# Redesigning a minibinder against a WXG100 family protein

The target is a WXG100 family type VII secretion target from an unclassified Nocardioides.

Target sequence: MNIRIDPARITSGADAIASRAADMAVRRLAIERSVDSLLTGWRGDAAAAFEAQWQEWRADADRVIDGLAASTDALRCARDDLSSGDVSVGETQDRIRGRLG

Starting binder: DDDFFDDFGDEESREFEIELYKGLLKALFDGALKDGDISKEEKESIQKMKKRLDNMSPEQIAALFKLMEENPKMSMKTTALIIARKVEKMANQ

Folding the sequences together gives this model.
Amino acid sequence: MNIRIDPARITSGADAIASRAADMAVRRLAIERSVDSLLTGWRGDAAAAFEAQWQEWRADADRVIDGLAASTDALRCARDDLSSGDVSVGETQDRIRGRLG
Amino acid sequence: DDDFFDDFGDEESREFEIELYKGLLKALFDGALKDGDISKEEKESIQKMKKRLDNMSPEQIAALFKLMEENPKMSMKTTALIIARKVEKMANQ
Repeated sequence: MNIRIDPARITSGADAIASRAADMAVRRLAIERSVDSLLTGWRGDAAAAFEAQWQEWRADADRVIDGLAASTDALRCARDDLSSGDVSVGETQDRIRGRLG
Repeated sequence: DDDFFDDFGDEESREFEIELYKGLLKALFDGALKDGDISKEEKESIQKMKKRLDNMSPEQIAALFKLMEENPKMSMKTTALIIARKVEKMANQ
């Protein structure tokens, strides 16, 4: 009994993750503009603490977004390895079956 | 069937956005609490309303963030007090 890995499902998954990473980036940029606007009018130690906290969350958000982009790239590379020239999902499964035999 | 490509839909992007809004609203309250120029009653109200943020809907959180950014000429403290009053009104509805 074979386990099949479907390159089309890998592509769909990678595209979905990439689309959501892009959406998150757009939303993060919009929030940054709002924060920058607020900070133009705010002064003092309280404003500095607010900005410092925002910068920490911004960095965390960017790490999540970058992690999703990296996962997308990894999935696309795996798909490309399965699809490179002479290799199909069927051929890959046949090779695995032969080794498990 | 392998589900490791779980749906990462618009809902996930909105949750991401709402969590940032909530964090920033909490940071606003924390900033106001650092300021020694608020009354004991106002400080208690801000502390109570900060806790209530965790139980508010995404729509309520988004509305609070919009209210925060609509008054850029107000001080951080005044903004925090306005937001706290709005949280209180929302909680009583």

All structures and binding outcomes here are computed predictions, not measurements.

## Phe5Trp/Leu28Phe

In which direction does Phe5Trp/Leu28Phe push predicted binding?

Sharply downward, so the starting design remains the running best. In the binder's opening loop, Trp5 keeps the target's Gly13 but trades Leu75 for Ile17. On helix 1, Phe28 adds the target's Phe50 to its Trp42 contact, while binder Thr79 loses Trp42. The larger rings may displace neighboring packing.

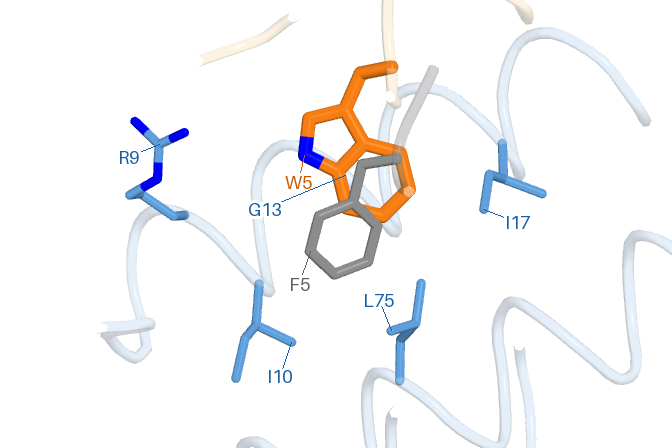
Phe5Trp near target Gly13, Ile17 and Leu75, with the old side chain gray, the new one orange and target residues blue. Dashes in these pictures mark polar contacts in a single prediction; a bond that most other predictions lack is treated as absent in the text.

## Glu17Asp/Leu24Phe/Phe65Tyr

Is Glu17Asp/Leu24Phe/Phe65Tyr predicted to bind more strongly or more weakly than the running best?

Much more weakly. Binder Asp17 preserves the salt bridge to target Arg27, and Tyr65, on helix 3, hydrogen-bonds to target Ser34. Phe24, on helix 1, gains the target's Ile31 and Leu38 but loses Trp57. Its ring may crowd this hydrophobic patch, though no swap is tested alone.

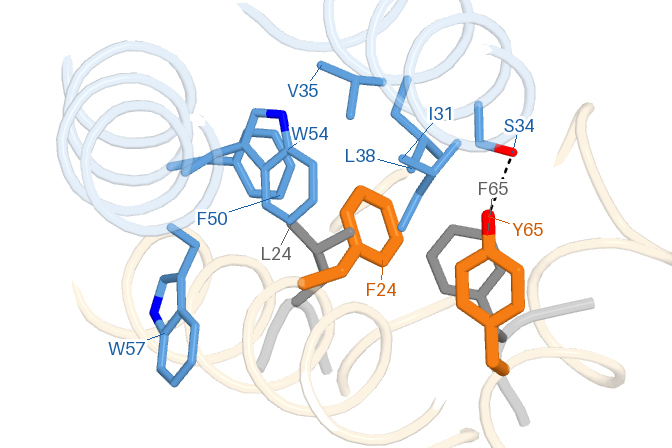
Leu24Phe and Phe65Tyr with target Ile31, Ser34, Val35, Leu38, Phe50, Trp54 and Trp57.

## Phe8Asn/Glu19Ala/Pro72Ser

Does the modelled Phe8Asn/Glu19Ala/Pro72Ser variant hold the target more tightly?

Seemingly yes, and it becomes the running best. Loop residue Ser72 settles against target Leu38, whereas proline only grazed Gly41, and Ala19 brushes target Trp57. Yet Asn8 gives up phenylalanine's packing and backbone hydrogen bond with target Arg20, and binder Leu24 loses Trp57. The contacts do not clearly explain the gain.

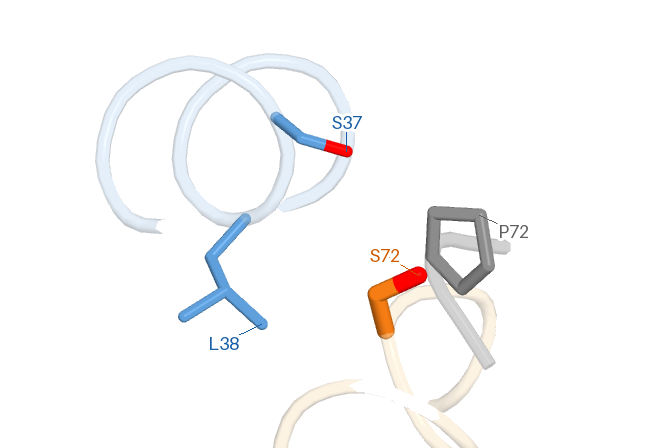
Pro72Ser beside target Ser37 and Leu38.

## Phe16Met/Gly31Pro/Glu69Val

Would you expect Phe16Met/Gly31Pro/Glu69Val to loosen the binder's hold?

Yes, the predicted hold loosens greatly. Binder Phe16 lay among the target's Met24, Arg28, Ala61, Val64 and Ile65; flexible Met16 leaves Met24, Arg28 and Ile65 and shifts toward Trp57 and Asp60. Val69 touches target Ser34 and Leu38 but cannot make glutamate's hydrogen bond to Ser34. Pro31 leans on target Ala46, though proline may strain helix 1.

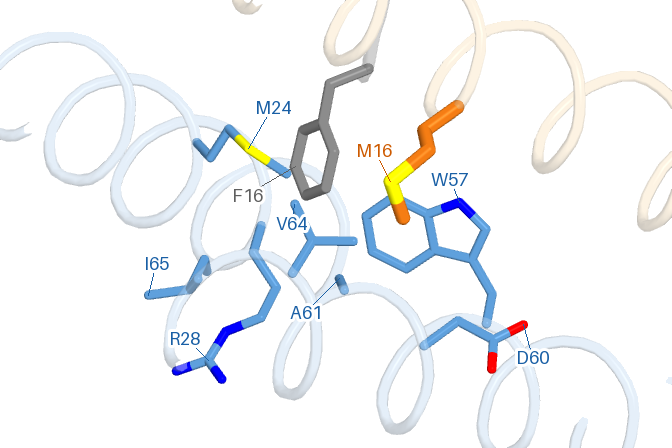
Phe16Met among target Met24, Arg28, Trp57, Asp60, Ala61, Val64 and Ile65.

## Leu24Phe/Met76Pro

Would Leu24Phe/Met76Pro be a predicted step backward?

Yes, a large one, and no reliable binding arrangement emerges. In the running best, Leu24 fits against the target's Val35, Phe50 and Trp54, while Met76, on helix 4, covers Trp42, Ala46 and Phe50. Phenylalanine may overfill the first site, and proline may lack the reach for the second.

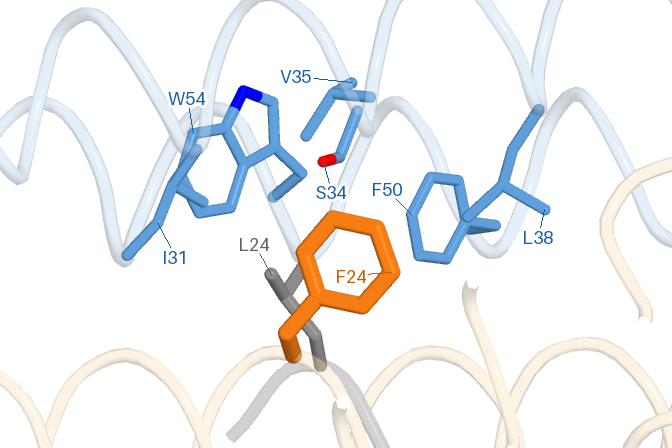
Leu24Phe with target Val35, Leu38, Phe50 and Trp54.

## Glu17Gln/Leu24Trp/Ser72Glu

Which way does Glu17Gln/Leu24Trp/Ser72Glu move predicted binding?

Far downward, with the binder's placement too uncertain to read contacts from. Gln17 lacks the charge that paired with target Arg27, Trp24 is much bulkier than leucine, and Glu72 puts a charge where serine met the target's hydrophobic Leu38. Any of these could contribute.

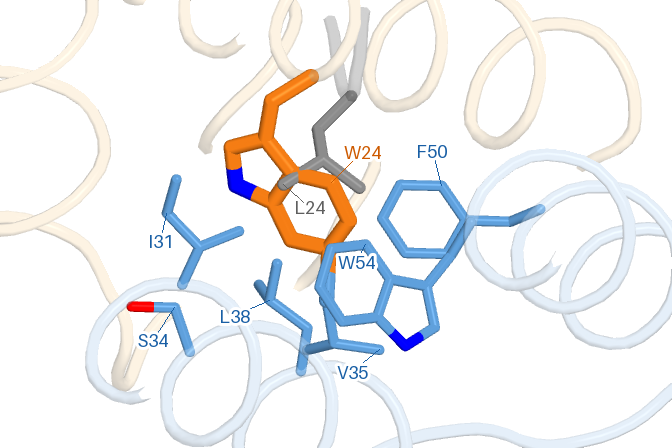
Leu24Trp with target Ile31, Val35, Phe50 and Trp54.

## Glu69Leu/Met74Lys/Met76Ile

Which better describes Glu69Leu/Met74Lys/Met76Ile in the prediction: a stronger binder than the running best, or a weaker one?

A far weaker one. Binder Leu69 reaches target Leu38 but forfeits the Ser34 hydrogen bond. Lys74 keeps its loop's backbone hydrogen bond to target Trp42. Branched Ile76 exchanges target Phe50 for Ala47, suggesting that methionine's longer chain suits this aromatic patch better.

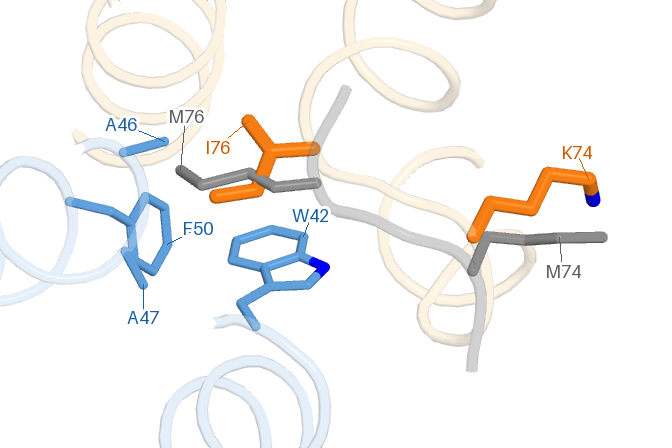
Met76Ile and Met74Lys near target Trp42, Ala46, Ala47 and Phe50.

## Phe5Val/Ser75Leu

Is Phe5Val/Ser75Leu predicted to grip the target more tightly?

Seemingly not; its grip loosens considerably. Binder Phe5 rested on the target's Arg9 and Gly13, but Val5 finds no lasting contact, and binder Asp1 loses its salt bridge to Arg9. Leu75, like serine, only skims target Trp42. Valine may be too short to anchor the opening loop.

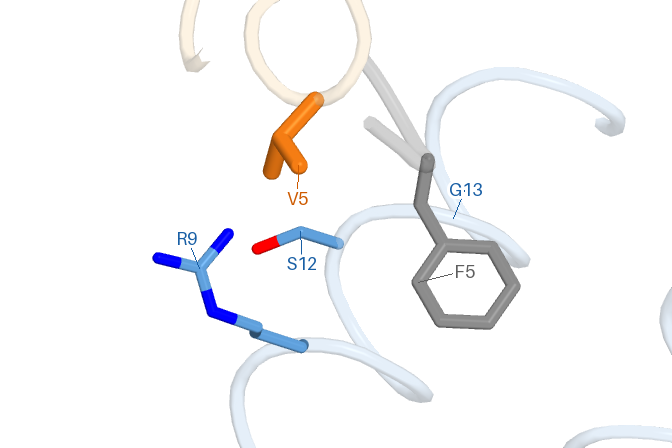
Phe5Val near target Arg9, Ser12 and Gly13.

## Ser13Ala/Leu24Val/Phe65Tyr

Should Ser13Ala/Leu24Val/Phe65Tyr be expected to loosen the hold?

No, the predicted hold tightens, and this becomes the running best. Helix-friendly Ala13 sits against target Asp23 and Arg27, which serine only brushed. Val24 retains the target's Val35, Phe50 and Trp54 with less bulk, and Tyr65's hydroxyl allows a hydrogen bond to target Ser34. Tyr65 also appears in a much weaker variant with Asp17 and Phe24, so its company seems to matter.

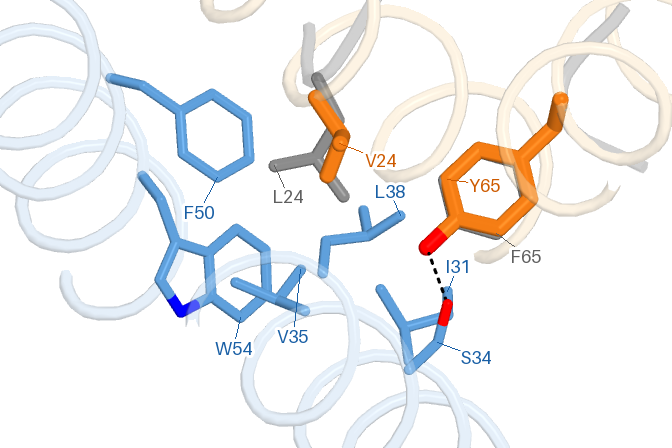
Leu24Val and Phe65Tyr with target Ser34, Val35, Phe50 and Trp54.

## Arg14Gln/Leu20Trp

Does Arg14Gln/Leu20Trp set predicted binding back?

Yes, it worsens greatly. Binder Gln14 removes a positive charge near target Arg27, which ought to help. Trp20 meets the same target residues as leucine, Arg28, Ile31 and Ala61, while neighboring binder Phe16 loses Arg28. Crowding along helix 1 is plausible, but the contacts hardly explain so large a drop.

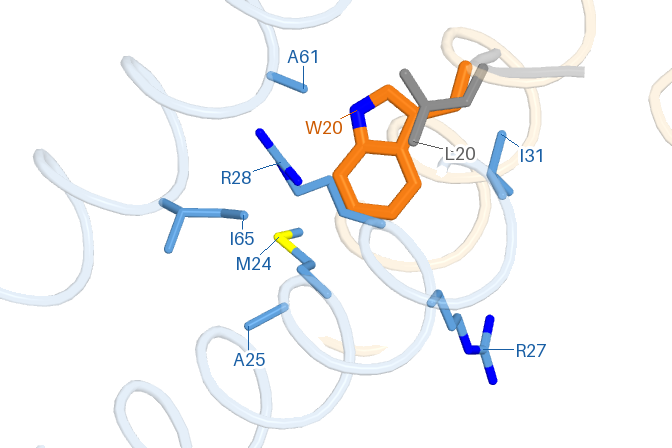
Leu20Trp beside target Arg28, Ile31 and Ala61.

## Glu12His/Arg14Pro

In which direction does Glu12His/Arg14Pro push computed binding?

Downward. Binder Glu12 formed a salt bridge with target Arg20, whereas His12 makes no stable contact. Pro14 removes the like charge near target Arg27 but may distort helix 1. Consistent with a shift, binder Ala13 loses target Arg27 and Phe16 loses target Val64.

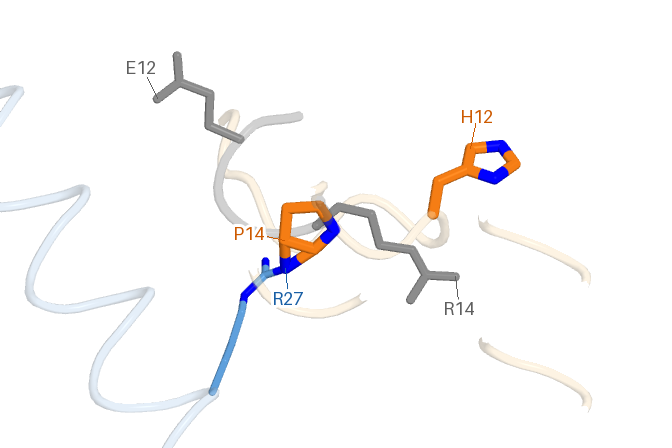
Glu12His and Arg14Pro near target Arg27, with the old binder laid onto the new pose.

## Glu12Asp/Glu17Leu/Tyr65Leu

Is Glu12Asp/Glu17Leu/Tyr65Leu a stronger or weaker predicted binder than the running best?

A much weaker one, without a trustworthy modelled complex. Asp12 shortens the acid that reached target Arg20, Leu17 cannot form a salt bridge with target Arg27, and Leu65 has no hydroxyl for target Ser34. Disturbing these polar anchors together may be too much.

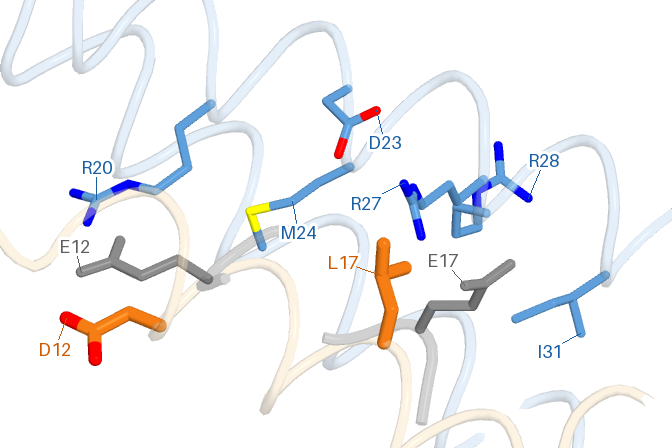
Glu17Leu and Glu12Asp near target Arg20, Asp23 and Arg27.

## Phe16Tyr/Glu17Met

Does Phe16Tyr/Glu17Met hold on more tightly in the prediction?

Seemingly not; its grip is far looser. Binder Tyr16 hydrogen-bonds to the backbone of target Ala61 but loses Arg28. Met17 still lies against target Arg27, without the salt bridge. The new hydrogen bond apparently cannot offset these losses, and a hydroxyl may sit poorly in this largely hydrophobic site.

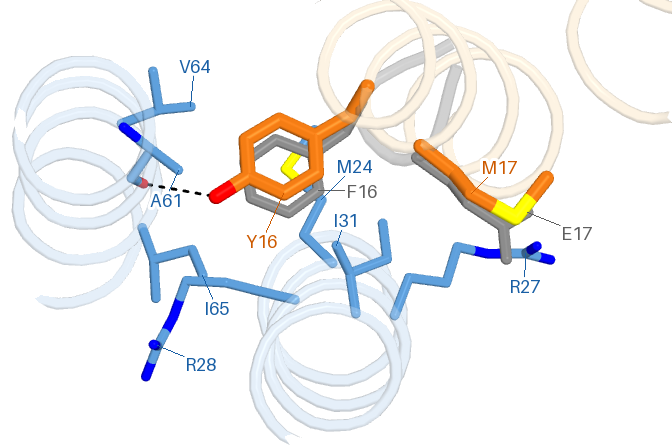
Phe16Tyr and Glu17Met with target Met24, Arg27, Arg28, Ala61, Val64 and Ile65.

## Glu12Leu/Glu17Asp/Glu69Gly

Would you expect Glu12Leu/Glu17Asp/Glu69Gly to loosen the hold?

Yes, it is predicted to loosen sharply. Binder Asp17 maintains the salt bridge to target Arg27, but Leu12 abandons target Arg20 and Gly69 loses the hydrogen bond to target Ser34. Those missing links are likely contributors, and glycine may also destabilize helix 3.

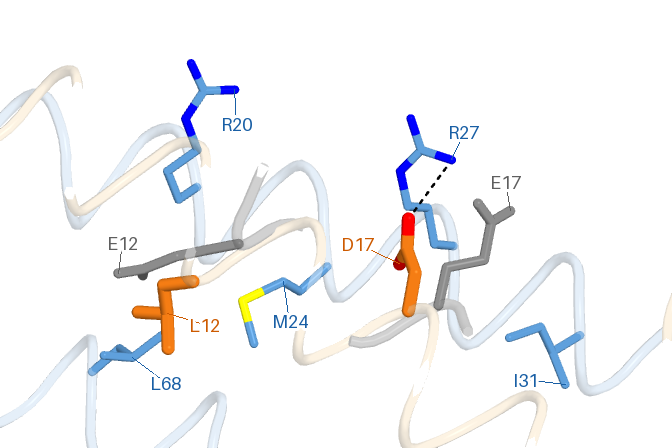
Glu17Asp and Glu12Leu near target Arg20, Met24 and Arg27.

## Phe16Gly/Glu17Arg/Leu28Ala

Would Phe16Gly/Glu17Arg/Leu28Ala be a step backward in predicted binding?

Yes, a major one, with no dependable placement on the target. Gly16 removes the ring that filled the site around target Met24 and Ile65. Arg17 brings a positive charge to a position facing target Arg27, and Ala28 shortens the side chain that reached target Trp42. Lost packing and repulsion probably combine.

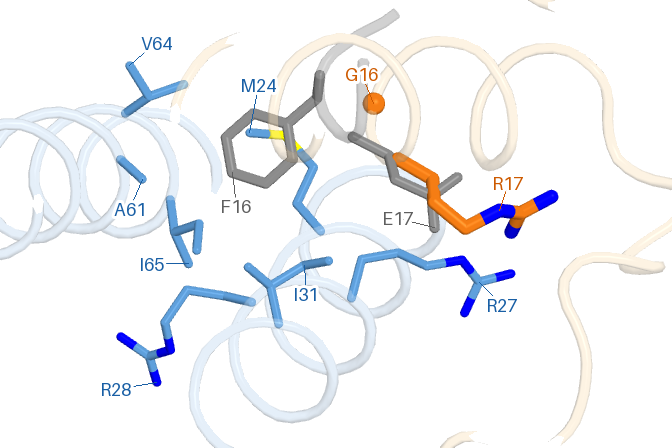
Phe16Gly and Glu17Arg with target Met24, Arg27, Arg28 and Ile65.

## Ala27Ser/Asp30Val

Where does Ala27Ser/Asp30Val send predicted binding?

Upward, making it the running best. On helix 1, Ser27 keeps alanine's contacts with target Phe50 and Gln53, adds Trp54 and hydrogen-bonds to that residue's backbone. Val30 rests on target Gln53, which aspartate scarcely reached, and binder Leu20 also gains Trp54. Either swap, or both, may account for the improvement.

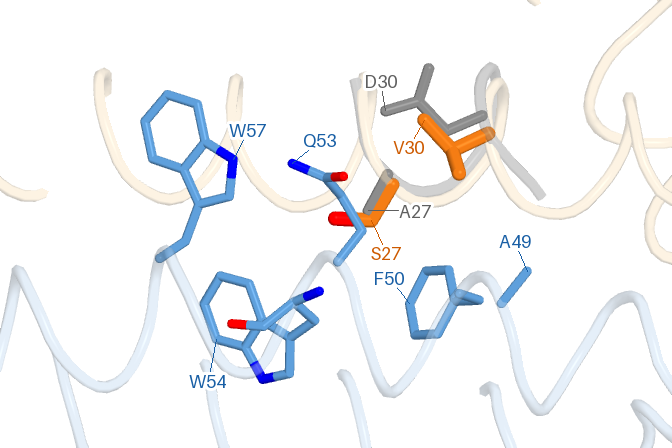
Ala27Ser and Asp30Val beside target Phe50, Gln53 and Trp54.

## Phe8Asn/Ser13Ala/Glu19Ala/Leu24Val/Ala27Ser/Asp30Val/Phe65Tyr/Pro72Ser

The overall best design carries these swaps. It is predicted to bind far better than the start, with a confidently modelled interface.

Final binder: DDDFFDDNGDEEAREFEIALYKGVLKSLFVGALKDGDISKEEKESIQKMKKRLDNMSPEQIAALYKLMEENSKMSMKTTALIIARKVEKMANQ

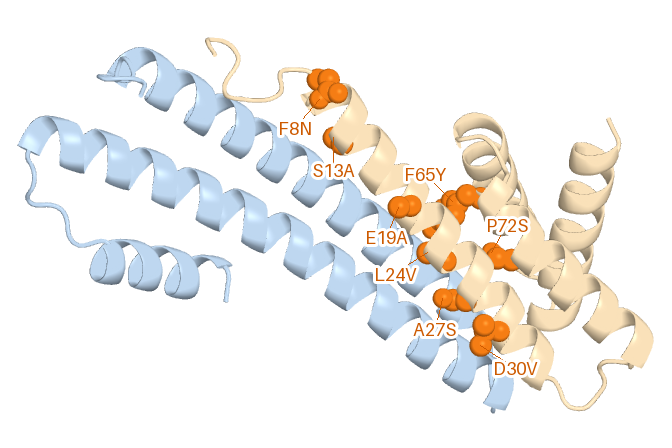
The final complex, with the target pale blue, the binder pale orange and side chains that differ from the start as orange spheres.

## What this target wants from a binder

The predictions favor a helix 1 with carefully sized hydrophobic side chains, although every trial combines swaps, so individual preferences are inferences. Binder Phe16 fills the site formed by target Met24, Arg28, Ala61, Val64 and Ile65. Leu20 meets the target's Ile31 and Trp54, and compact Val24 fits its Val35, Phe50 and Trp54. Farther along, small, polar Ser27 and nonpolar Val30 suit the surface around target Gln53.

Binder Leu28 and long, flexible Met76 cover target Trp42 and Phe50, while the backbone at Ser72 and Met74 hydrogen-bonds to Trp42. At the far end, binder Phe5 rests on target Gly13.

The favored polar anchors are binder Glu12 and Glu17, paired with target Arg20 and Arg27, and binder Tyr65 and Glu69, both hydrogen-bonded to target Ser34.

The predictions argue against aromatic bulk at binder positions 20, 24 and 28, replacing Phe5, Phe16 or Met76, removing the acids at 12, 17 or 69, and introducing proline into helices.